# Reshaping a nanobody against a Bacillaceae sulfurtransferase

The starting design was a nanobody modelled against a sulfurtransferase from Bacillaceae, with its CDR3 loop lying along one of the target's strands.

Target sequence: MNFFCGLAVIILFISIYRRYFPVMGVPRAQHNQANNSAVIVDVRDYTMSSNSPVEGSVDLPVAYLTRQFRDISEKQVHLIVSDKLERNLGVRILQHNGFTVVGYTCMK

Starting nanobody: QVQLQESGGGLEQPGGSLRLSCATSGVSGRIFEMGWYRQAPGKQRELVATFVNPENIEYADFVEGRFTISRDNAKNTVYLQMNGLRPEDTAVYYCHALVIRGGRYLVNDYWGQGTQVTVSS

The two are predicted to dock like this:
């Protein structure tokens, strides 16, 4: 009984930490650096990006982002995402690889 | 020089309505997204609503269907229709735009100076 309760609580905290921690400090939009440019990176899957394309974005689904982030020309990034999970994963991968996520837009 | 000018703020009673407008000028690119944010005293600026196109509109949870964002492309103006106003909606409301510049996938943020909305208690 105590072992399973403790394990469930640990698993829950790990899941919450992985989903939310890297993103809690990422702004919805950049408030204090109006003159800094960013590159638009669309991390939605190809089905969503082809149905609702963002002209001028780099199309890099989150599933491929770890291998293809070198296609991103600037260190500051504005993300296009479909949900909070894509946002959190995209932010985590980009920050780990030296990028700064300055904002994001949700599109379906 | 991109400039955003908010208007339509003011004092209202609970349950009342206001219509905010944000006119853009000096845009030398394509406007990707426009939106409204608000900042109450002692609080951080928070999203209210964004407009990318009619199929991609986002509202913060606290809006609860009371506000409607719309855009007049002919005038490069975005509106926020605010109905059912509550005292907690009291804040400075800022217009925001993301402008794509050139063919290098670069985007910049622009902010207006803000318009005060006050809902009496």
């Amino acid at each position: 009984m105590n072992f399973f309760c403790g394990l469930a609580v640990i698993i829950l905290f790990i899941s919450i930490y992985r989903r939310y921690f890297p993103v809690m400090g990422v702004p919805r939009a950049q408030h204090n650096q109006a003159n800094n440019s960013a590159v638009i990176v669309d991390v939605r899957d190809y089905t969503m990006s082809s149905n609702s394309p963002v002209e001028g974005s780099v199309d890099l689904p989150v599933a491929y982002l770890t291998r293809q982030f070198r296609d991103i020309s600037e260190k500051q990034v504005h993300l296009i995402v479909s949900d909070k999970l894509e946002r959190n994963l995209g932010v985590r991968i980009l920050q780990h690889n030296g990028f700064t996520v300055v904002g994001y837009t949700c599109m379906k | 020089q991109v400039q955003l000018q908010e208007s339509g703020g003011g004092l209202e009673q609970p349950g009342g309505s206001l219509r905010l407008s944000c006119a853009t000028s000096g845009v030398s690119g394509r406007i990707f997204e426009m939106g409204w944010y608000r900042q109450a005293p002692g609080k951080q600026r928070e999203l209210v609503a964004t407009f990318v196109n009619p199929e991609n509109i986002e509202y913060a949870d606290f809006v609860e269907g009371r506000f409607t964002i719309s855009r007049d492309n002919a005038k490069n103006t975005v509106y926020l229709q605010m109905n059912g106003l509550r005292p907690e909606d009291t804040a400075v409301y800022y217009c925001h735009a993301l402008v794509i510049r050139g063919g290098r996938y670069l985007v910049n943020d622009y902010w207006g100076q803000g318009t005060q909305v006050t809902v009496s208690s």

Residues are numbered sequentially along each chain, without an antibody numbering scheme. None of these nanobodies was made or assayed, so every structure and binding effect is a prediction.

In CDR3, Y105 and V107 formed backbone hydrogen bonds with the target's I40 and A38. In CDR1, F32 rested against the target's V54, I80, T105 and M107. The nanobody's E33 and E58 formed salt bridges with the target's R28, while framework residues Y37, R45 and W111 covered the target's R28–H31 stretch. Each mutant was built from the current lead, initially this design, and compared with it.

## E33Y and V107T

The mutant combining E33Y in CDR1 with V107T in CDR3 ranked far worse, and no reliable pose emerged. Tyrosine removed the charge that had paired with the target's R28, while threonine put a polar group beside the target's hydrophobic A38 and I40. Either could have been responsible.

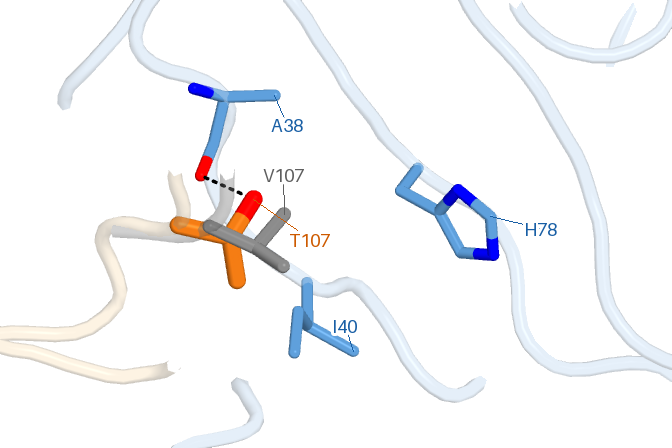
V107T beside the target's A38, I40 and H78, with the old side chain gray, the new one orange and target residues blue. Dashes in these pictures mark polar contacts in a single prediction; the text follows the consensus of the predictions, so the two can differ.

## Y105K and V107L

Y105K and V107L, both in CDR3, increased predicted affinity, and this mutant became the current lead. L107 kept the backbone bond to the target's A38 and lay against I40 and H78. K105 only grazed the target, giving up tyrosine's backbone bond to I40 and its contact with G56–V58. Leucine's longer reach may have outweighed that loss, but the replacements were not tested separately.

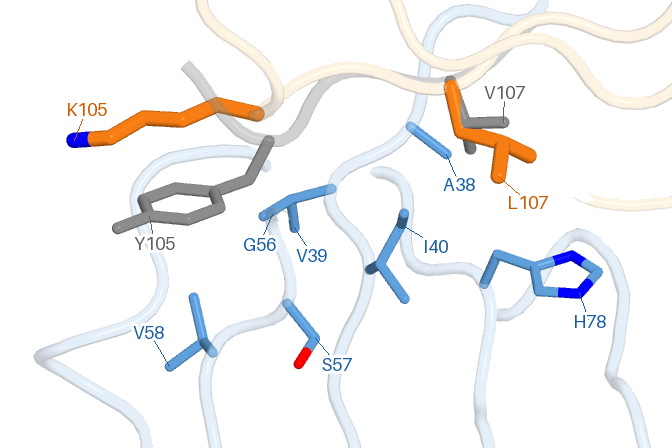
V107L and Y105K with the target's A38–I40, G56–V58 and H78.

## L106I

L106I in CDR3 underperformed in silico. Leucine had leaned on the target's V39, whereas isoleucine just brushed A38, and the nanobody's N108 lost its close packing with the target's S37. The two side chains are the same size, so shape probably mattered.

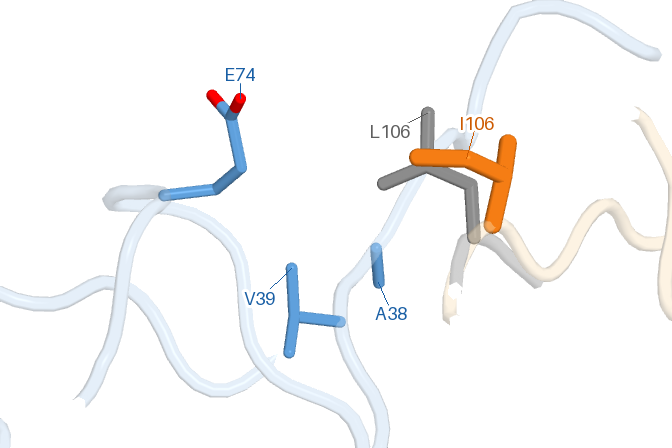
L106I near the target's A38, V39 and E74.

## R104A and K105M

Pairing R104A with K105M in CDR3 left predicted affinity about unchanged. Neither arginine nor alanine at 104 held a lasting contact. Methionine settled against the target's E55 and G56, but the extra contact brought no net gain, and the current lead stayed.

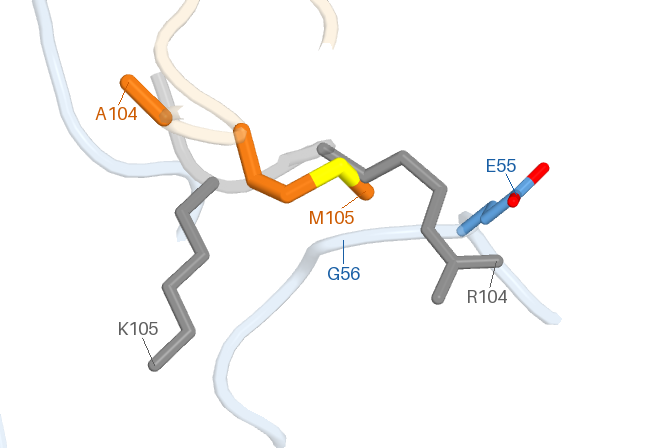
K105M and R104A with the target's E55 and G56.

## R30K and F32Y

Together, R30K and F32Y in CDR1 were predicted to be severely damaging, and the complex could not be modelled with confidence. R30 had formed a salt bridge with the target's E55, and F32 had occupied the largely hydrophobic patch around I80. Lysine's different geometry or tyrosine's added hydroxyl might explain the drop.

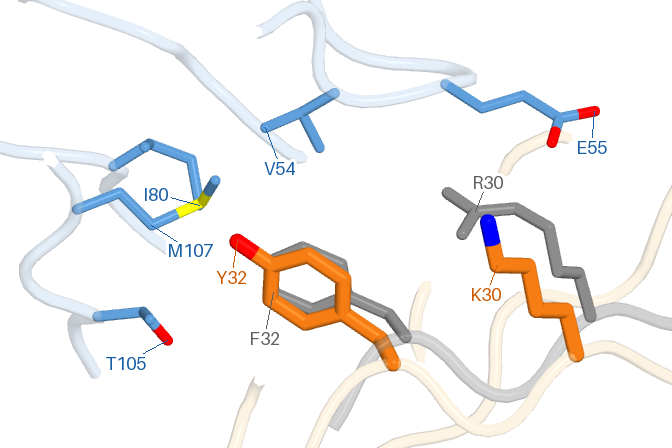
F32Y and R30K with the target's V54, E55, I80, T105 and M107.

## V52P and L98Q

With V52P in CDR2 and L98Q in CDR3, the mutant ranked much worse. Position 52 traded the target's M107 for T105, and Q98 gained a hydrogen bond to the target's H78, which leucine had only skimmed. The nanobody's W111 lost its bond to the target's Q30 backbone. Proline may have strained CDR2, or glutamine may have been costly to bury.

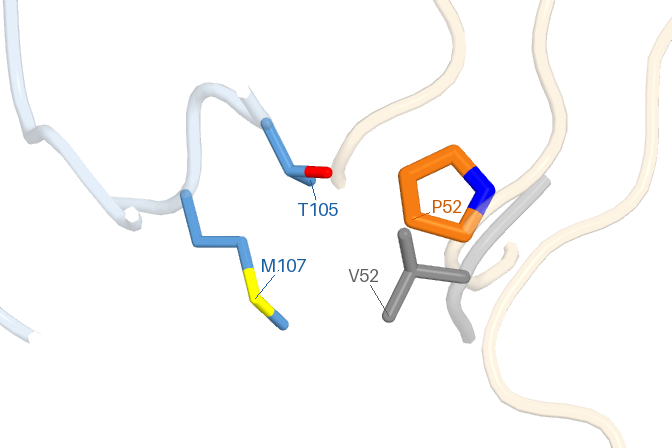
V52P beside the target's T105 and M107.

## I100L and L107I

The CDR3 replacements I100L and L107I were predicted to be tolerated, without displacing the current lead. Position 100 shifted from the target's I40 to E55. I107 preserved the backbone bond to the target's A38 and still touched I40, while the nanobody's L98 took over contact with H78. This hydrophobic area apparently allowed some rearrangement.

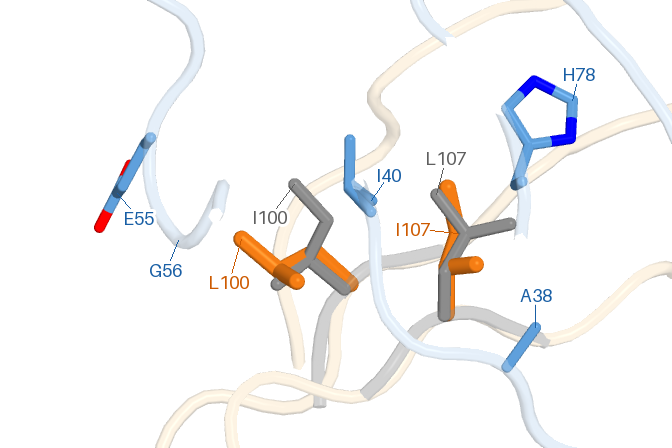
L107I and I100L with the target's A38, I40, E55, G56 and H78.

## N56L

N56L alone, in CDR2, sharply decreased predicted affinity and left the pose uncertain. Asparagine had touched the target's M107 and hydrogen-bonded to the K108 backbone. A leucine side chain cannot make that bond, though it may also have disturbed the loop's shape.

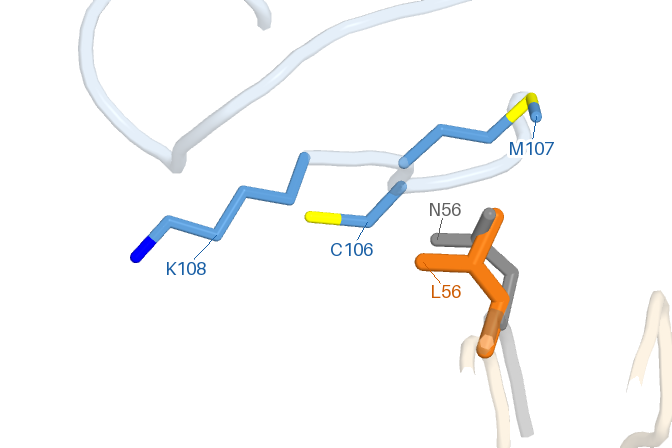
N56L near the target's C106, M107 and K108.

## R104L

The R104L mutant ranked about level with the current lead and was not kept. Neither side chain engaged the target consistently, suggesting that this CDR3 position contributed little in this design.

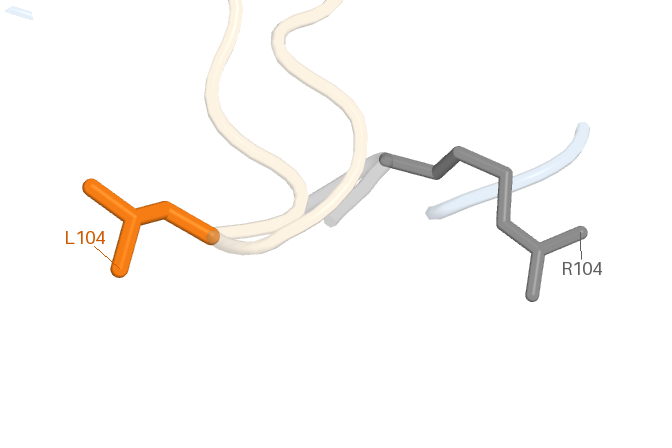
R104L, with the old binder laid onto the new pose and no target residue close enough to draw.

## E58Y and D109E

The mutant carrying E58Y in CDR2 and D109E in CDR3 was predicted to bind worse. E109 gained hydrogen bonds with the target's Q30 and N36. Y58 still touched the target's R28, but the salt bridge was gone, as was a hydrogen bond from the nanobody's T50 to that arginine. The losses around R28 plausibly dominated.

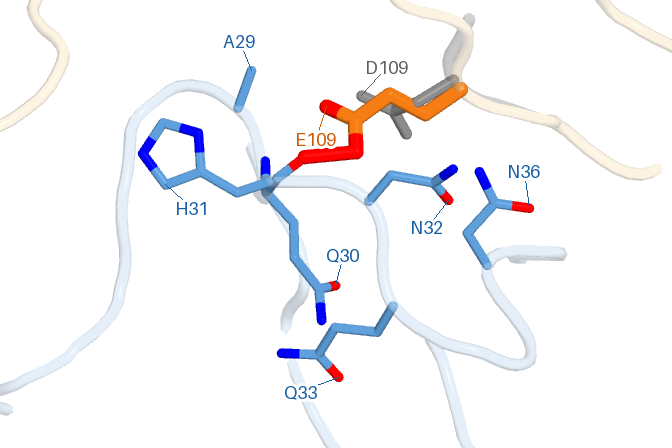
D109E with the target's A29–Q33 and N36.

## N108T

N108T in CDR3 was neutral in silico and was not carried forward. Threonine packed less against the target's S37 but kept the hydrogen bond, so a small polar side chain seemed sufficient.

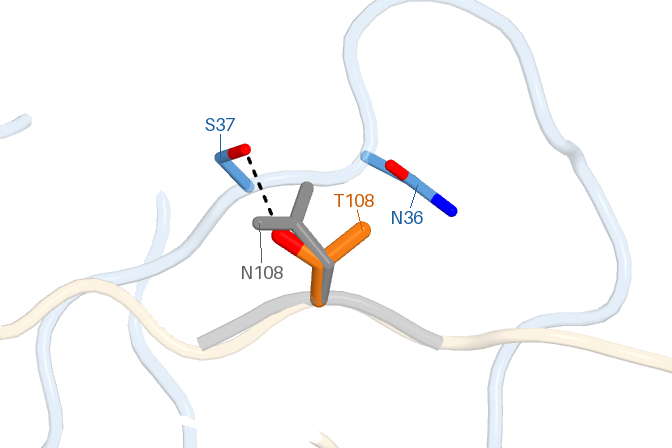
N108T beside the target's N36 and S37.

## F32Q and E33Y

Predicted affinity fell steeply with F32Q and E33Y in CDR1, and no dependable binding arrangement was found. The pair removed both the aromatic ring on the target's hydrophobic patch and the acid facing its R28. Every mutant altering either position fared very poorly, although none isolated one replacement.

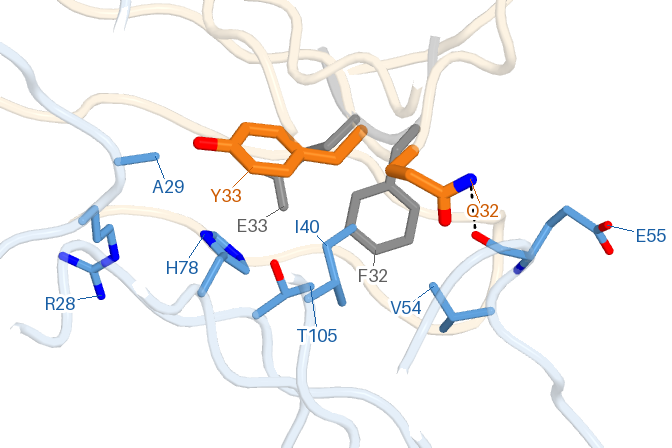
F32Q and E33Y with the target's R28, A29, I40, V54, E55, H78 and T105.

## L106F and N108L

L106F with N108L, both in CDR3, ranked worse. Phenylalanine retained the target's V39 and also reached E74, while L108 lay against the target's S37 without a hydrogen bond. That lost bond or the ring's bulk could have been the cost.

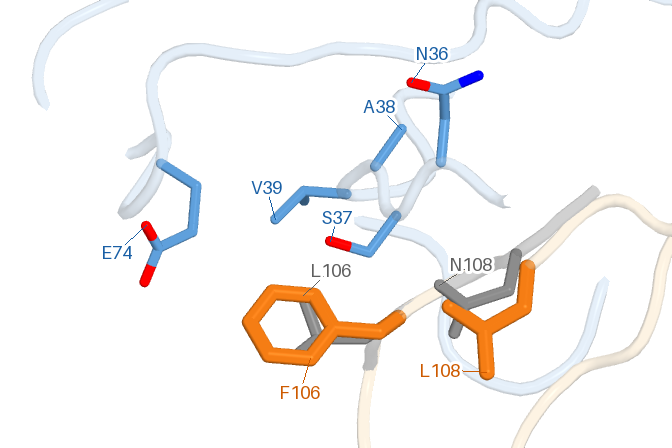
L106F and N108L with the target's N36–V39 and E74.

## N56K and L106M

Combining N56K in CDR2 with L106M in CDR3 decreased predicted affinity. Methionine spread across the target's S37–V39 and E74. Lysine, however, lost asparagine's contacts and only brushed the target's K108, a like charge, and the nanobody's T50 released the target's R28. Broader contact at 106 did not secure an overall gain.

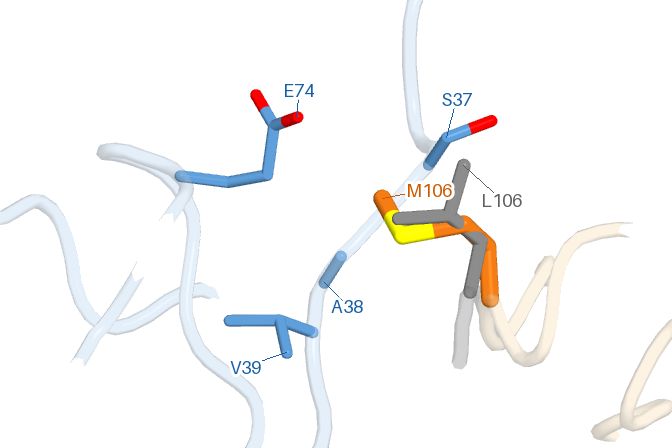
L106M with the target's S37–V39 and E74.

## N56K and D109Y

N56K also underperformed in silico when paired with D109Y in CDR3. Y109 engaged the target's Q30, N36, H78 and V102, far more than aspartate had. But K56 made no persistent contact, and the nanobody's F32, T50 and N108 all lost interactions. The shared lysine was a suspect, though tyrosine could also have shifted the interface.

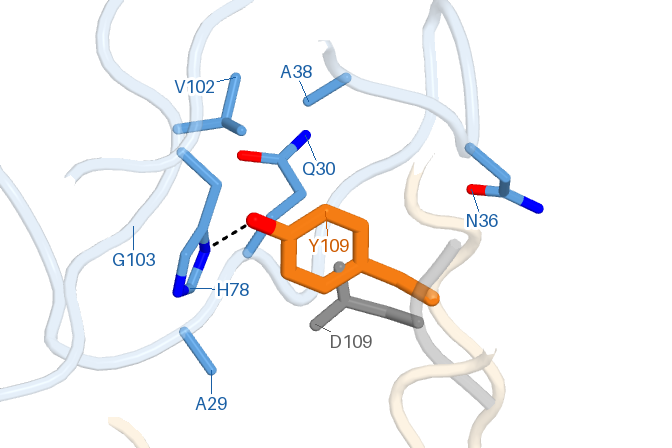
D109Y with the target's A29, Q30, N36, A38, H78, V102 and G103.

## P54G and D109Q

P54G in CDR2 with D109Q in CDR3 was predicted to bind better and became the current lead. Q109 hydrogen-bonded to the target's Q30 backbone and, through its own backbone, to N36. Position 54 made no regular contact before or after, yet CDR2 rearranged: N53 bonded to the target's P53 backbone and touched M107, while N56 let go. Glycine's flexibility may have allowed this, but the gain belonged to the pair.

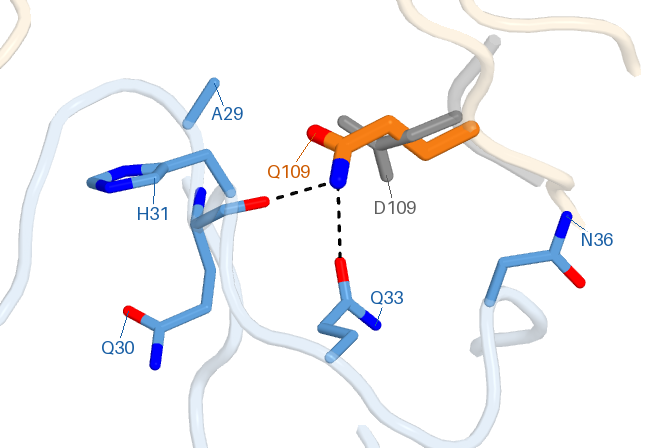
D109Q with the target's A29–H31, Q33 and N36.

## K105S and Y110R

The CDR3 mutant with K105S and Y110R ranked worse. Serine added a hydrogen bond to the target's G56 backbone, but R110 lost tyrosine's faint contact with the target's N36, and the nanobody's L106 slipped off the target's V39. A shift in the loop may have outweighed the new bond.

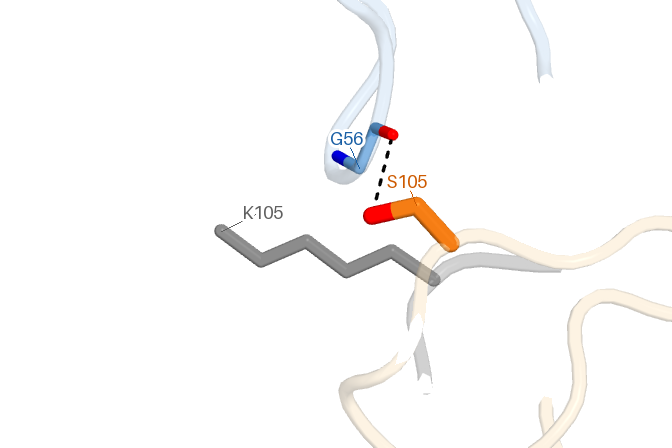
K105S beside the target's G56.

## R101E

R101E in CDR3 was predicted to be advantageous and gave a new current lead. Neither residue had a stable target contact, but the nanobody's I100 and K105 now met the target's E55, with K105 forming a salt bridge. The effect was presumably indirect, with the charge reversal helping a rather basic loop settle differently.

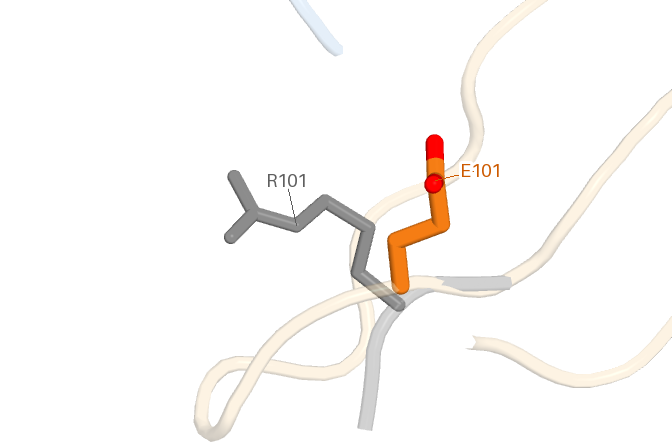
R101E, with no target residue close enough to draw.

## L106T

L106T in CDR3 decreased predicted affinity. Threonine exchanged leucine's packing along the target's S37–V39 for a hydrogen bond to S37, and the nanobody's I100 lost the target's E55. Like isoleucine, threonine branches next to the backbone, which may suit this site poorly.

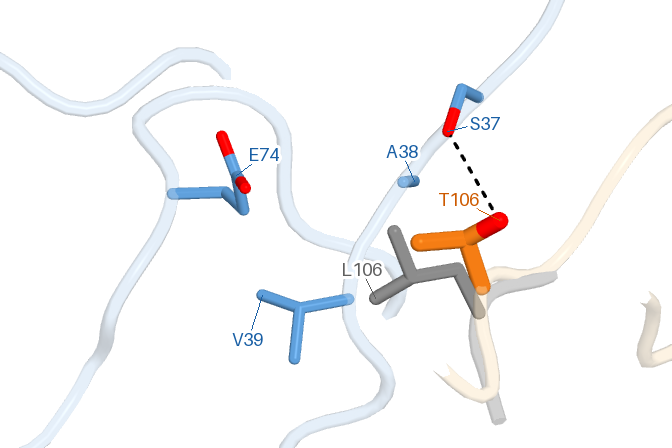
L106T with the target's S37–V39 and E74.

## The resulting design

The best design overall carried P54G, R101E, Y105K, V107L and D109Q. It ranked far better than the start, with a confidently predicted interface.

Final nanobody: QVQLQESGGGLEQPGGSLRLSCATSGVSGRIFEMGWYRQAPGKQRELVATFVNGENIEYADFVEGRFTISRDNAKNTVYLQMNGLRPEDTAVYYCHALVIEGGRKLLNQYWGQGTQVTVSS

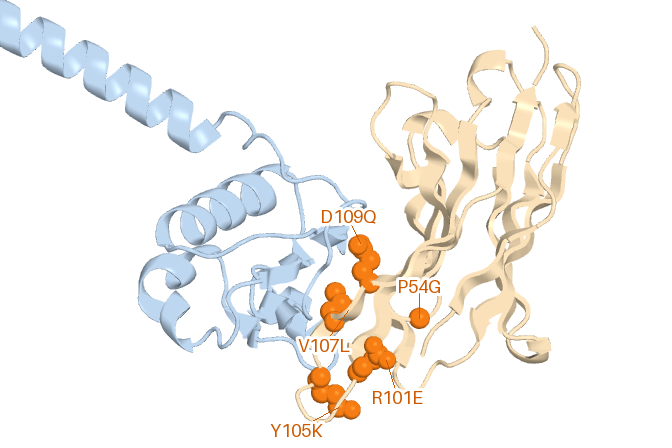
The whole final complex, with the target pale blue, the binder pale orange and side chains that differ from the start as orange spheres.

## What the target wants from a binder

The predictions favor keeping the nanobody's F32 on the target's V54, I80, T105 and M107, and acids at binder positions 33 and 58 facing the target's R28, though this evidence came from paired replacements. Binder residues R30 and K105 met the target's E55, and framework residues Y37, R45 and W111 covered its R28–H31 stretch throughout the move from start to final design.

Along the target's S37–I40 segment, the models prefer leucine at binder position 106, an aliphatic residue at 107 with its backbone bonded to the target's A38, and a small hydrogen-bonding residue at 108. Glutamine at 109 with glycine at 54 was favorable, as was glutamate at 101. Position 104 tolerated replacement earlier on, although its arginine paired with the target's E74 in the final model.

The predictions argue against altering the CDR1 contacts, combining V52P with L98Q, putting leucine or probably lysine at 56, and using isoleucine or threonine at 106. Added contacts were a poor guide to predicted affinity whenever established ones were lost elsewhere.